The target is the 50S ribosomal protein L29 from the TACK group of archaea, a component of the large ribosomal subunit. The site lies toward its C-terminal end, on helical segments and the short loop between them, and is rich in charged side chains. The binder is an antibody Fv.

Target sequence: MSSDDILEEIGDELTPEQRFELTTRVPKEFEKKFLEQKLAELGTKAYELHKSGRLHEEAEIRRRMEQIRQVLRRLSQ

Starting design: VH: EVQLVESGGGLVQPGGSLRLSCATSGFTFSDGSLSWVRQAPGKGLVWIGEVYSEFDYTNYTPSLKDQFTISRDNAKNTLYLQMNSLRAEDTAVYYCTRLYFLYTGAYYIYFDYWGQGTLVTVSS VL: DIQMTQSPSSLSASVGDRVTITCRASQDISSYLNWYQQKPGKAPKLLIYYASSLQSGVPSRFSGSGSGTDFTFTISSLQPEDIATYYCQQESYLPLTFGQGTKLEIK

In silico complex, binder last:
Amino acid sequence: MSSDDILEEIGDELTPEQRFELTTRVPKEFEKKFLEQKLAELGTKAYELHKSGRLHEEAEIRRRMEQIRQVLRRLSQ
Amino acid sequence: EVQLVESGGGLVQPGGSLRLSCATSGFTFSDGSLSWVRQAPGKGLVWIGEVYSEFDYTNYTPSLKDQFTISRDNAKNTLYLQMNSLRAEDTAVYYCTRLYFLYTGAYYIYFDYWGQGTLVTVSS
Amino acid sequence: DIQMTQSPSSLSASVGDRVTITCRASQDISSYLNWYQQKPGKAPKLLIYYASSLQSGVPSRFSGSGSGTDFTFTISSLQPEDIATYYCQQESYLPLTFGQGTKLEIK
């Protein structure tokens, strides 16, 4: 999986600094760490949305989380 | 295969208390949400509440929250409904059900598995 | 809380008839609406999720449509085994709420 593939799939979930790191072909371990951190942040947001009863918004966040999990699985090959 | 089996229903006097159990199997107990839903004889379905995720956070239908407590025991894979100050209007079949989150291009939420229900009758 | 209103409350139809049931939400729930079938003495069974998606194993005569506040459930050709009460249920906001049900009988 290339940095361009990651940017296309979840680039809008990344900070400008993270996007820059990916465009300079950062090490695979570093890319994985960024994605794991983002997954944890979205997990917290999804949990808070469920607590406040906003299930349709939670569903959108969990969709994004699954996209990141798919990228992480590819990076582990 | 996923199974949900309710127990603990029966006859109880007004003002009494009762604890229902829901034994679960065939899925990771801490995933998603487990709910109680009731149905008075000849009436519709009413969601009572849920226990949500690995964090044991609970939500309730607001009008019922003072009367019911939902909990779970992860070691026993069992969901509980503690019912207090029971009244005749609480007479119903009580169902245990799982709220499922489906990941297929989009994200969908629905009750995919239901128990057979257990009858609670509140009568003098 | 989101109130779900079904019409009609009961309905009698002949085998082969097209049956239509409606569900109205008290506020916009997008397409976060499910349809359940409950046969006498049994727990509810999911038929349709996300307004129009058919659950696996459910016959193609069942369909759903709608978004926002107005939703429709259709049986294209009623069969004897379709005797049941049908419920809509919104999944956009907690508390989760059901319509009051539509009892379907065969003439």

All structures and binding changes described here are a computational model's predictions, not experimental observations. Numbering runs sequentially along each chain and follows no antibody scheme. Binder residues carry the prefix VH or VL, and unprefixed residues belong to the target, whose site extends from Y47 to R69. Each variant is compared with the reference, the best design so far, which is initially the starting design.

## Variant 1

The variant assessed here combines VH N59Y, VL S92W and VL L94I, and its predicted binding is weaker than that of the reference. In the reference, VL S92 of CDR-L3 hydrogen-bonds to the backbone of L55 and H56, while VL L94 bonds to the backbone of G53 and rests against G53 and L55. VH N59 only grazes H50 and K51. The variant has no reliable pose, but bulk or β-branching could plausibly disturb this close pairing of backbones.

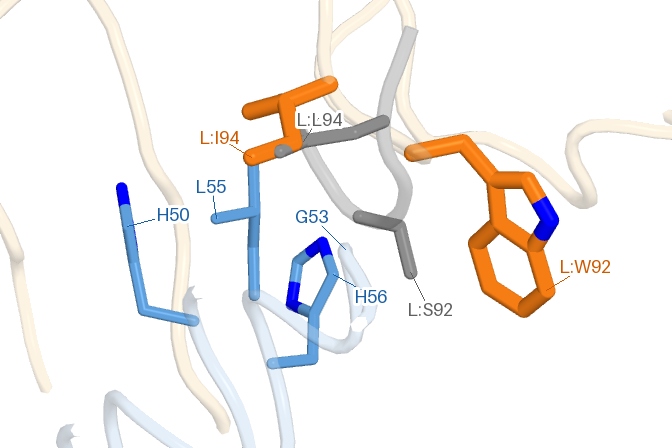
VL S92W and VL L94I near G53, L55 and H56, with old side chains in gray, new ones in orange and target residues in blue. These views use one predicted model apiece and draw its polar contacts as dashes; the description keeps to bonds found in a majority of the models.

## Variant 2

With VH L102T, VL E91D and VL Y93S included, the binder is expected to underperform the reference. VH L102 has no lasting target contact, and VL E91 only brushes L55 and H56, but VL Y93 lies against H56. Serine cannot supply that ring surface, which is a possible cause, although the variant's placement is too uncertain to confirm it.

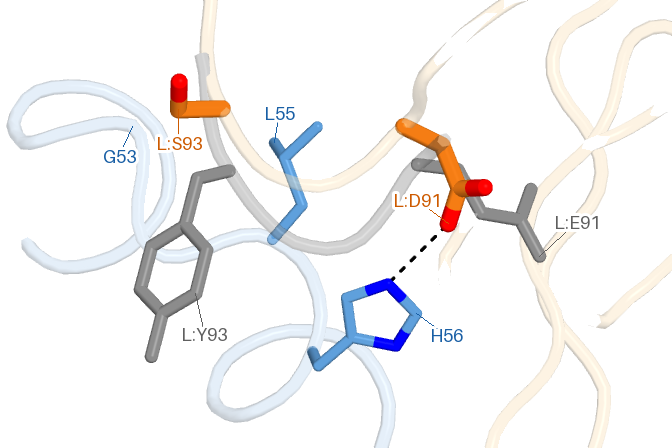
VL Y93S and VL E91D beside G53, L55 and H56.

## Variant 3

The variant with VH Y52F, VL Y32F and VL L94F behaves in the model as a poorer binder. VH Y52 of CDR-H2 sets its ring against Y47 and H50 and hydrogen-bonds to E58 and R62. Phenylalanine lacks the hydroxyl for such bonds. VL Y32, which covers H56 and A59, also loses its hydroxyl, and VL L94 grows larger. No dependable complex emerges to distinguish these effects.

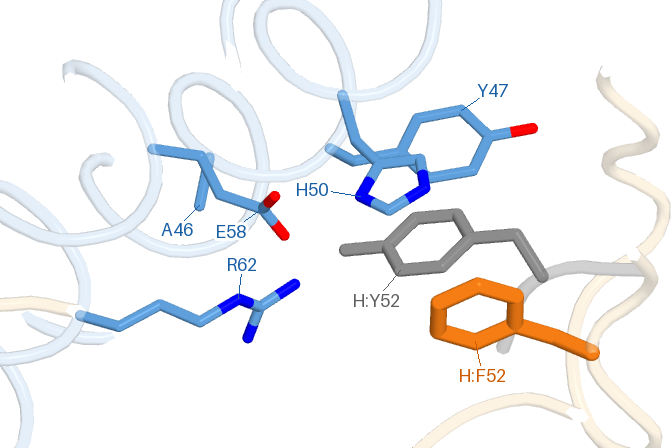
VH Y52F overlaid on the reference pose, with Y47, H50, E58 and R62.

## Variant 4

When VH F101R and VH Y103F are introduced in CDR-H3, predicted binding drops. VH F101 originally sits at the edge of contact with H50, E58 and R62, and VH Y103 leans on E66. The new contacts are unresolved, but an arginine this close to R62 may be repelled, and phenylalanine removes a polar group from charged surroundings.

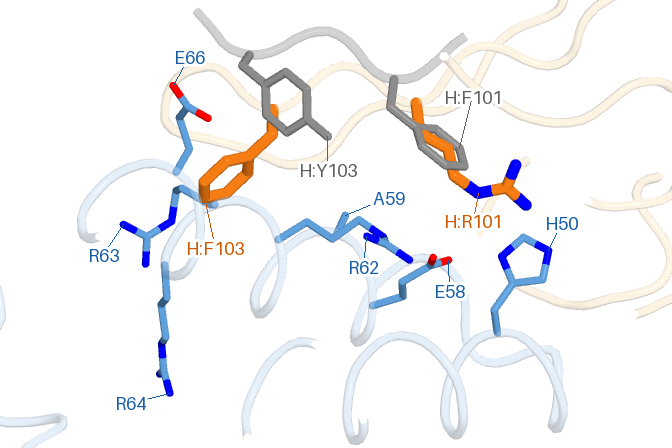
VH Y103F and VH F101R overlaid on the reference pose, near H50, E58, R62 and E66.

## Variant 5

Consider VH Y57N, VL S92R and VL L94M, which together worsen modelled binding. In the reference, VH Y57 lies along K51, an arrangement that suits an aromatic ring and the long aliphatic stem of lysine. Asparagine offers much less surface, and both VL edits alter residues that pair with the target's backbone. Either change could matter, since the model cannot place the variant with confidence.

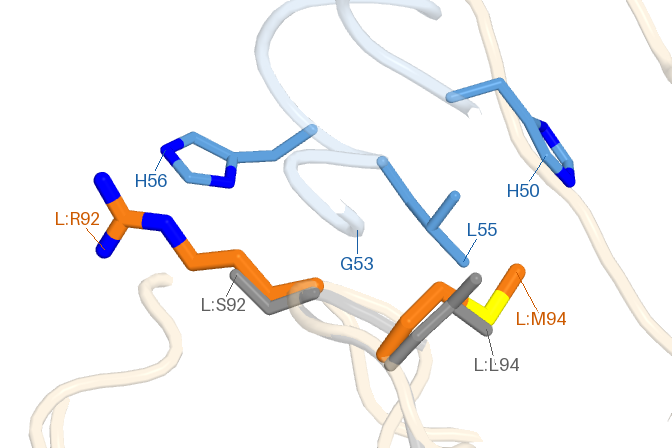
VL S92R and VL L94M overlaid on the reference pose, beside G53, L55 and H56.

## Variant 6

For the pair VH E50T and VH F101K, computed binding is weaker than that of the reference. VH E50 both touches and hydrogen-bonds to the target's H50, and the shorter threonine may not reach it. Lysine at VH 101 again brings positive charge toward R62. Both explanations are inferences from the reference, as the variant's pose is uncertain.

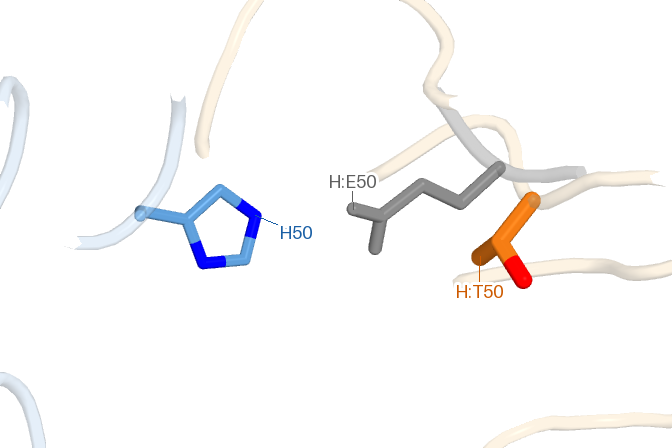
VH E50T next to the target's H50.

## Variant 7

As long as it carries VH Y57E and VL L94Y, the binder is predicted to fall short of the reference. Glutamate could in principle pair with K51, but it gives up the ring that lies along that lysine. Tyrosine may also fit less well than leucine against G53 and L55. No trustworthy pose is available to test either idea.

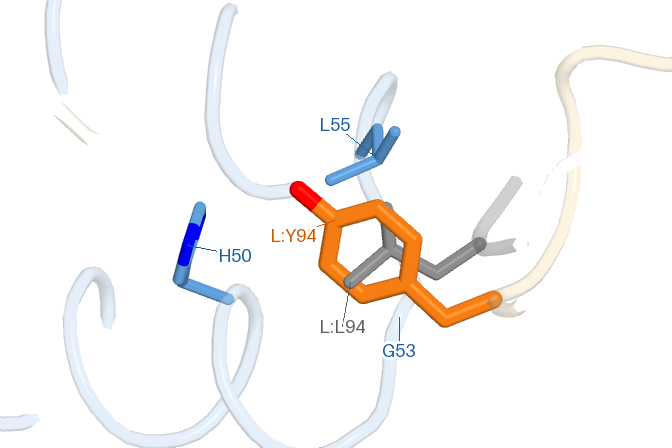
VL L94Y among the target's H50, G53 and L55.

## Variant 8

The variant bearing VH F101R and VH Y107R acts as a compromised binder in the prediction. VH Y107 normally spreads over A59, R62 and R63. The edits replace two rings with positive charges beside a pair of target arginines, so repulsion and lost packing are reasonable suspects, though the complex is not reliably modelled.

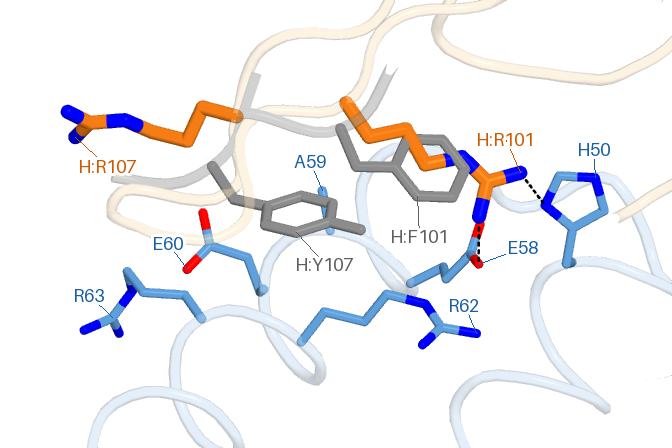
VH Y107R and VH F101R near E58, A59, R62 and R63.

## Variant 9

On introducing VH Y107E and VL S92N, binding falls according to the model. Glutamate complements the charge of R62 and R63 but would cover A59 poorly, and asparagine enlarges a residue held close to L55 and H56. The new contacts remain undefined. With both charges now unsuccessful at VH 107, the ring may matter more, although neither charge is tested alone.

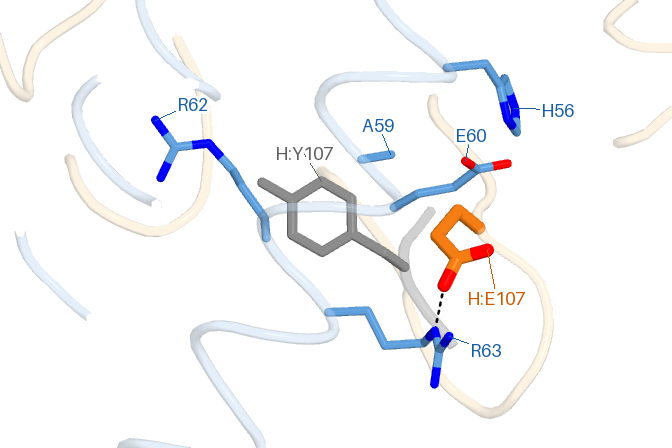
VH Y107E facing A59, R62 and R63.

## Variant 10

Take next VH Y52F, VL Y32R and VL L96W, which jointly lower predicted binding. VH Y52 again loses its hydroxyl, arginine replaces the ring over H56 and A59, and tryptophan adds bulk where VL L96 only skims L55. Without a credible pose, the loss cannot be assigned. The starting design remains the reference.

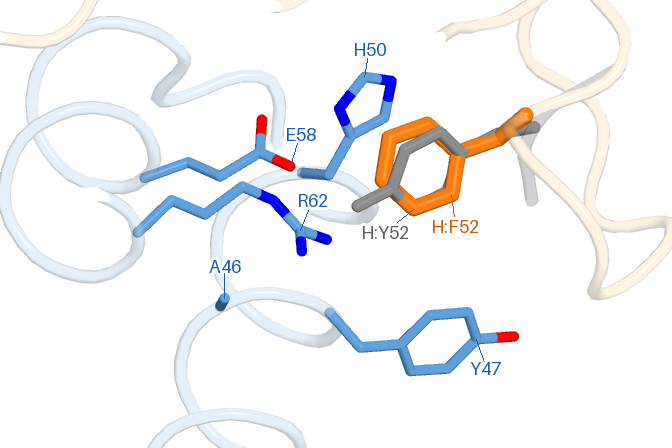
VH Y52F overlaid on the reference pose, beside Y47, H50, E58 and R62.

## Variant 11

Here the edits are VH F55W, VH A106G and VL E91W, and predicted binding is far stronger than that of the reference. The edited residues' contacts change little. VH W55 rests on Y47 as phenylalanine did, and VH G106, like alanine, only grazes R63. VL W91 lightly touches L55, A59 and R63, where glutamate brushed L55 and H56.

The clearer changes occur nearby. VH Y103 gains a hydrogen bond to R62, and both VL Y32 and the backbone of VH Y107 gain bonds to R63, while VL S92 loses one to H56. Added aromatic bulk and a more flexible CDR-H3 may let the loops settle around the arginines, but no single edit can be credited. All three are carried forward in the new reference.

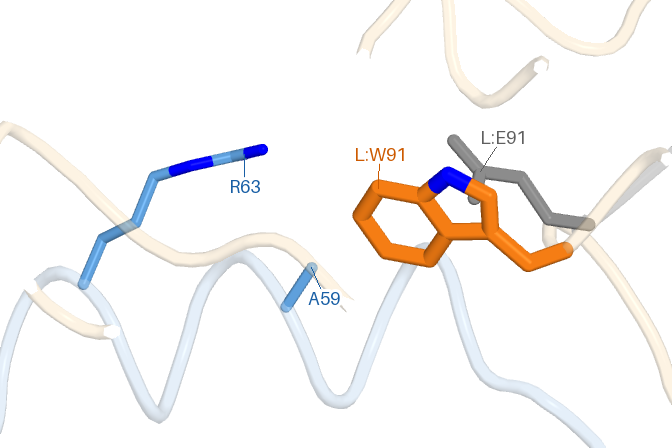
VL E91W near A59 and R63.

## Variant 12

With VH Y107F and VL S30Q added, the binder is expected to outbind the reference. VH F107 keeps the packing against A59 and R62, suggesting that the hydroxyl is dispensable, although the backbone bond to R63 disappears. VL Q30 just reaches H56, whereas serine had no steady contact. Elsewhere, VH F101 now presses on R62 and VL W91 on A59, while VH Y52 loses its bond to E58. Closer aromatic packing on this helix may account for the gain. Both edits are retained, and this variant becomes the reference.

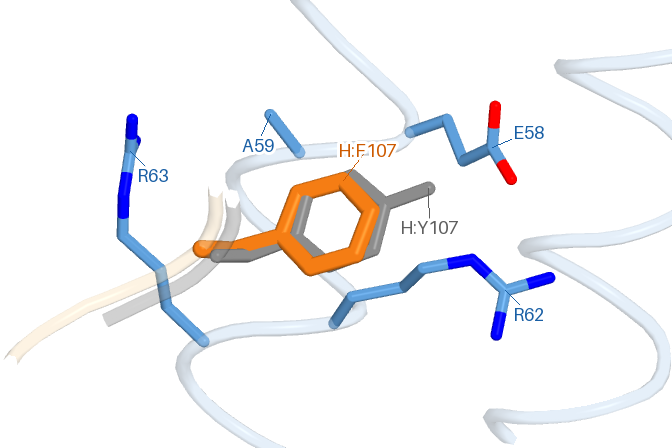
VH Y107F against E58, A59, R62 and R63.

## Variant 13

The variant with VH Y103K and VL S92T behaves computationally as a far poorer binder. VH Y103 hydrogen-bonds to R62 and lies against R62 and E66, whereas lysine holds no lasting contact. VL T92 preserves the backbone bonds to L55 and H56 and adds packing on H56. VL Y32, however, loses its contact with A59 and its bond to R63, although VH Y52 regains E58. Removal of the tyrosine is the more evident explanation, but threonine may contribute by unsettling its neighbours.

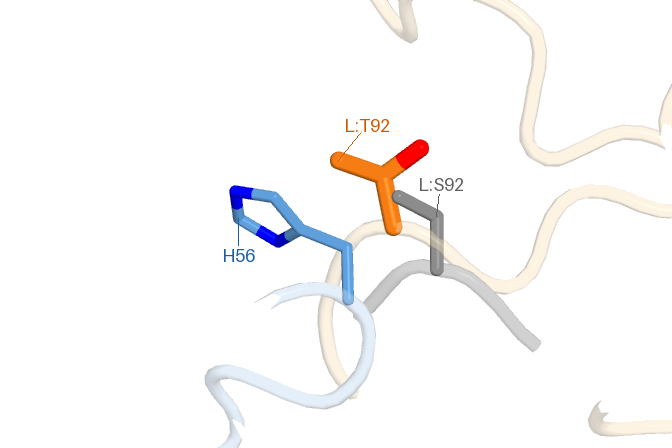
VL S92T beside H56.

## Variant 14

When VH F101Q, VL Q30T and VL Y93T are combined, modelled binding drops sharply. The binder adopts a different pose, with VH Q101 grazing L22 and VL T30 resting on Q37, both outside the original site, and VL T93 without a steady partner. In the reference, VH F101 meets R62 and VL Y93 covers R54 and H56, so losing both rings may leave too little to hold that orientation.

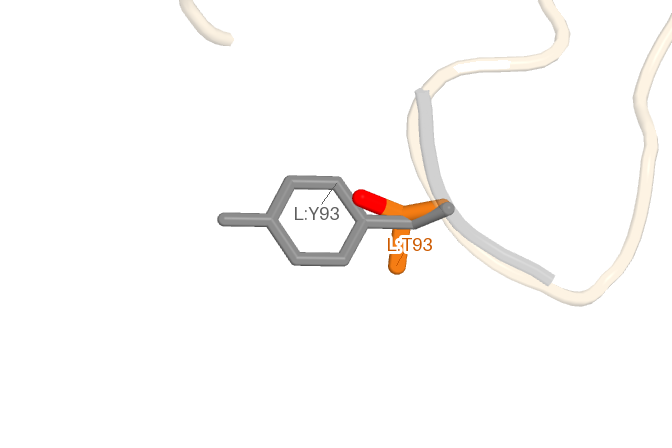
VL Y93T with the reference binder overlaid on the new pose, where no target residue is near enough to be drawn.

## Variant 15

Consider VH Y57D, VL W91N and VL Y93L, a combination that weakens predicted binding. VH D57 exchanges packing on K51 for a hydrogen bond to Y47. VL N91 gives up A59 and only brushes L55 and H56, and VL L93 keeps R54 but not H56. VH Y52 gains contact with K51, and new hydrogen bonds join VH N59 to the H50 backbone and VL S92 to H56. Yet VH W55 loses its packing on Y47, and VH F101 and VH Y103 lose theirs on R62. The new polar contacts apparently fail to repay the lost aromatic ones.

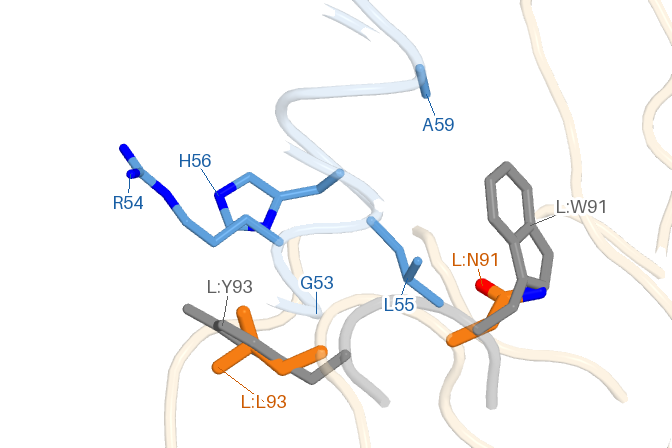
VL Y93L and VL W91N near R54, L55, H56 and A59.

## The final design and its interface

The best design is variant 12, which carries VH F55W, VH A106G, VH Y107F, VL S30Q and VL E91W. It is predicted to bind far better than the starting design, with moderate confidence in the interface.

Final design: VH: EVQLVESGGGLVQPGGSLRLSCATSGFTFSDGSLSWVRQAPGKGLVWIGEVYSEWDYTNYTPSLKDQFTISRDNAKNTLYLQMNSLRAEDTAVYYCTRLYFLYTGGFYIYFDYWGQGTLVTVSS VL: DIQMTQSPSSLSASVGDRVTITCRASQDIQSYLNWYQQKPGKAPKLLIYYASSLQSGVPSRFSGSGSGTDFTFTISSLQPEDIATYYCQQWSYLPLTFGQGTKLEIK

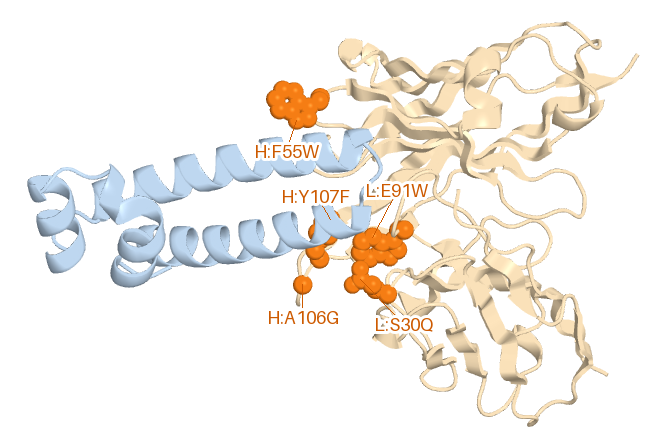
The final complex, with the target in pale blue, the binder in pale orange and side chains that differ from the start as orange spheres.

The predictions favor aromatic cover over the helix bearing A59, R62 and R63, with polar groups at selected points. R62 is the hub: VH F101, VH Y103 and VH F107 lie against it, VH Y52 and VH Y103 hydrogen-bond to it, and VH D31 forms a salt bridge. Tyrosine is thus favored at VH 52 and VH 103, and at VL 32, which bonds to R63, while phenylalanine suffices at VH 107. VL W91 adds cover on A59. Around Y47, H50 and K51, the favored arrangement is the rings of VH Y52, VH W55 and VH Y57, with VH E50 bonding to H50. From G53 to H56, it is backbone pairing through a small serine at VL 92 and a leucine at VL 94, with the ring of VL Y93 over R54 and H56.

Since every variant combines edits, these preferences are inferred rather than isolated. They argue against placing positive charge near R62 and R63, enlarging VL S92 or VL L94, and trading interface rings for small or charged side chains, even where the charge appears complementary.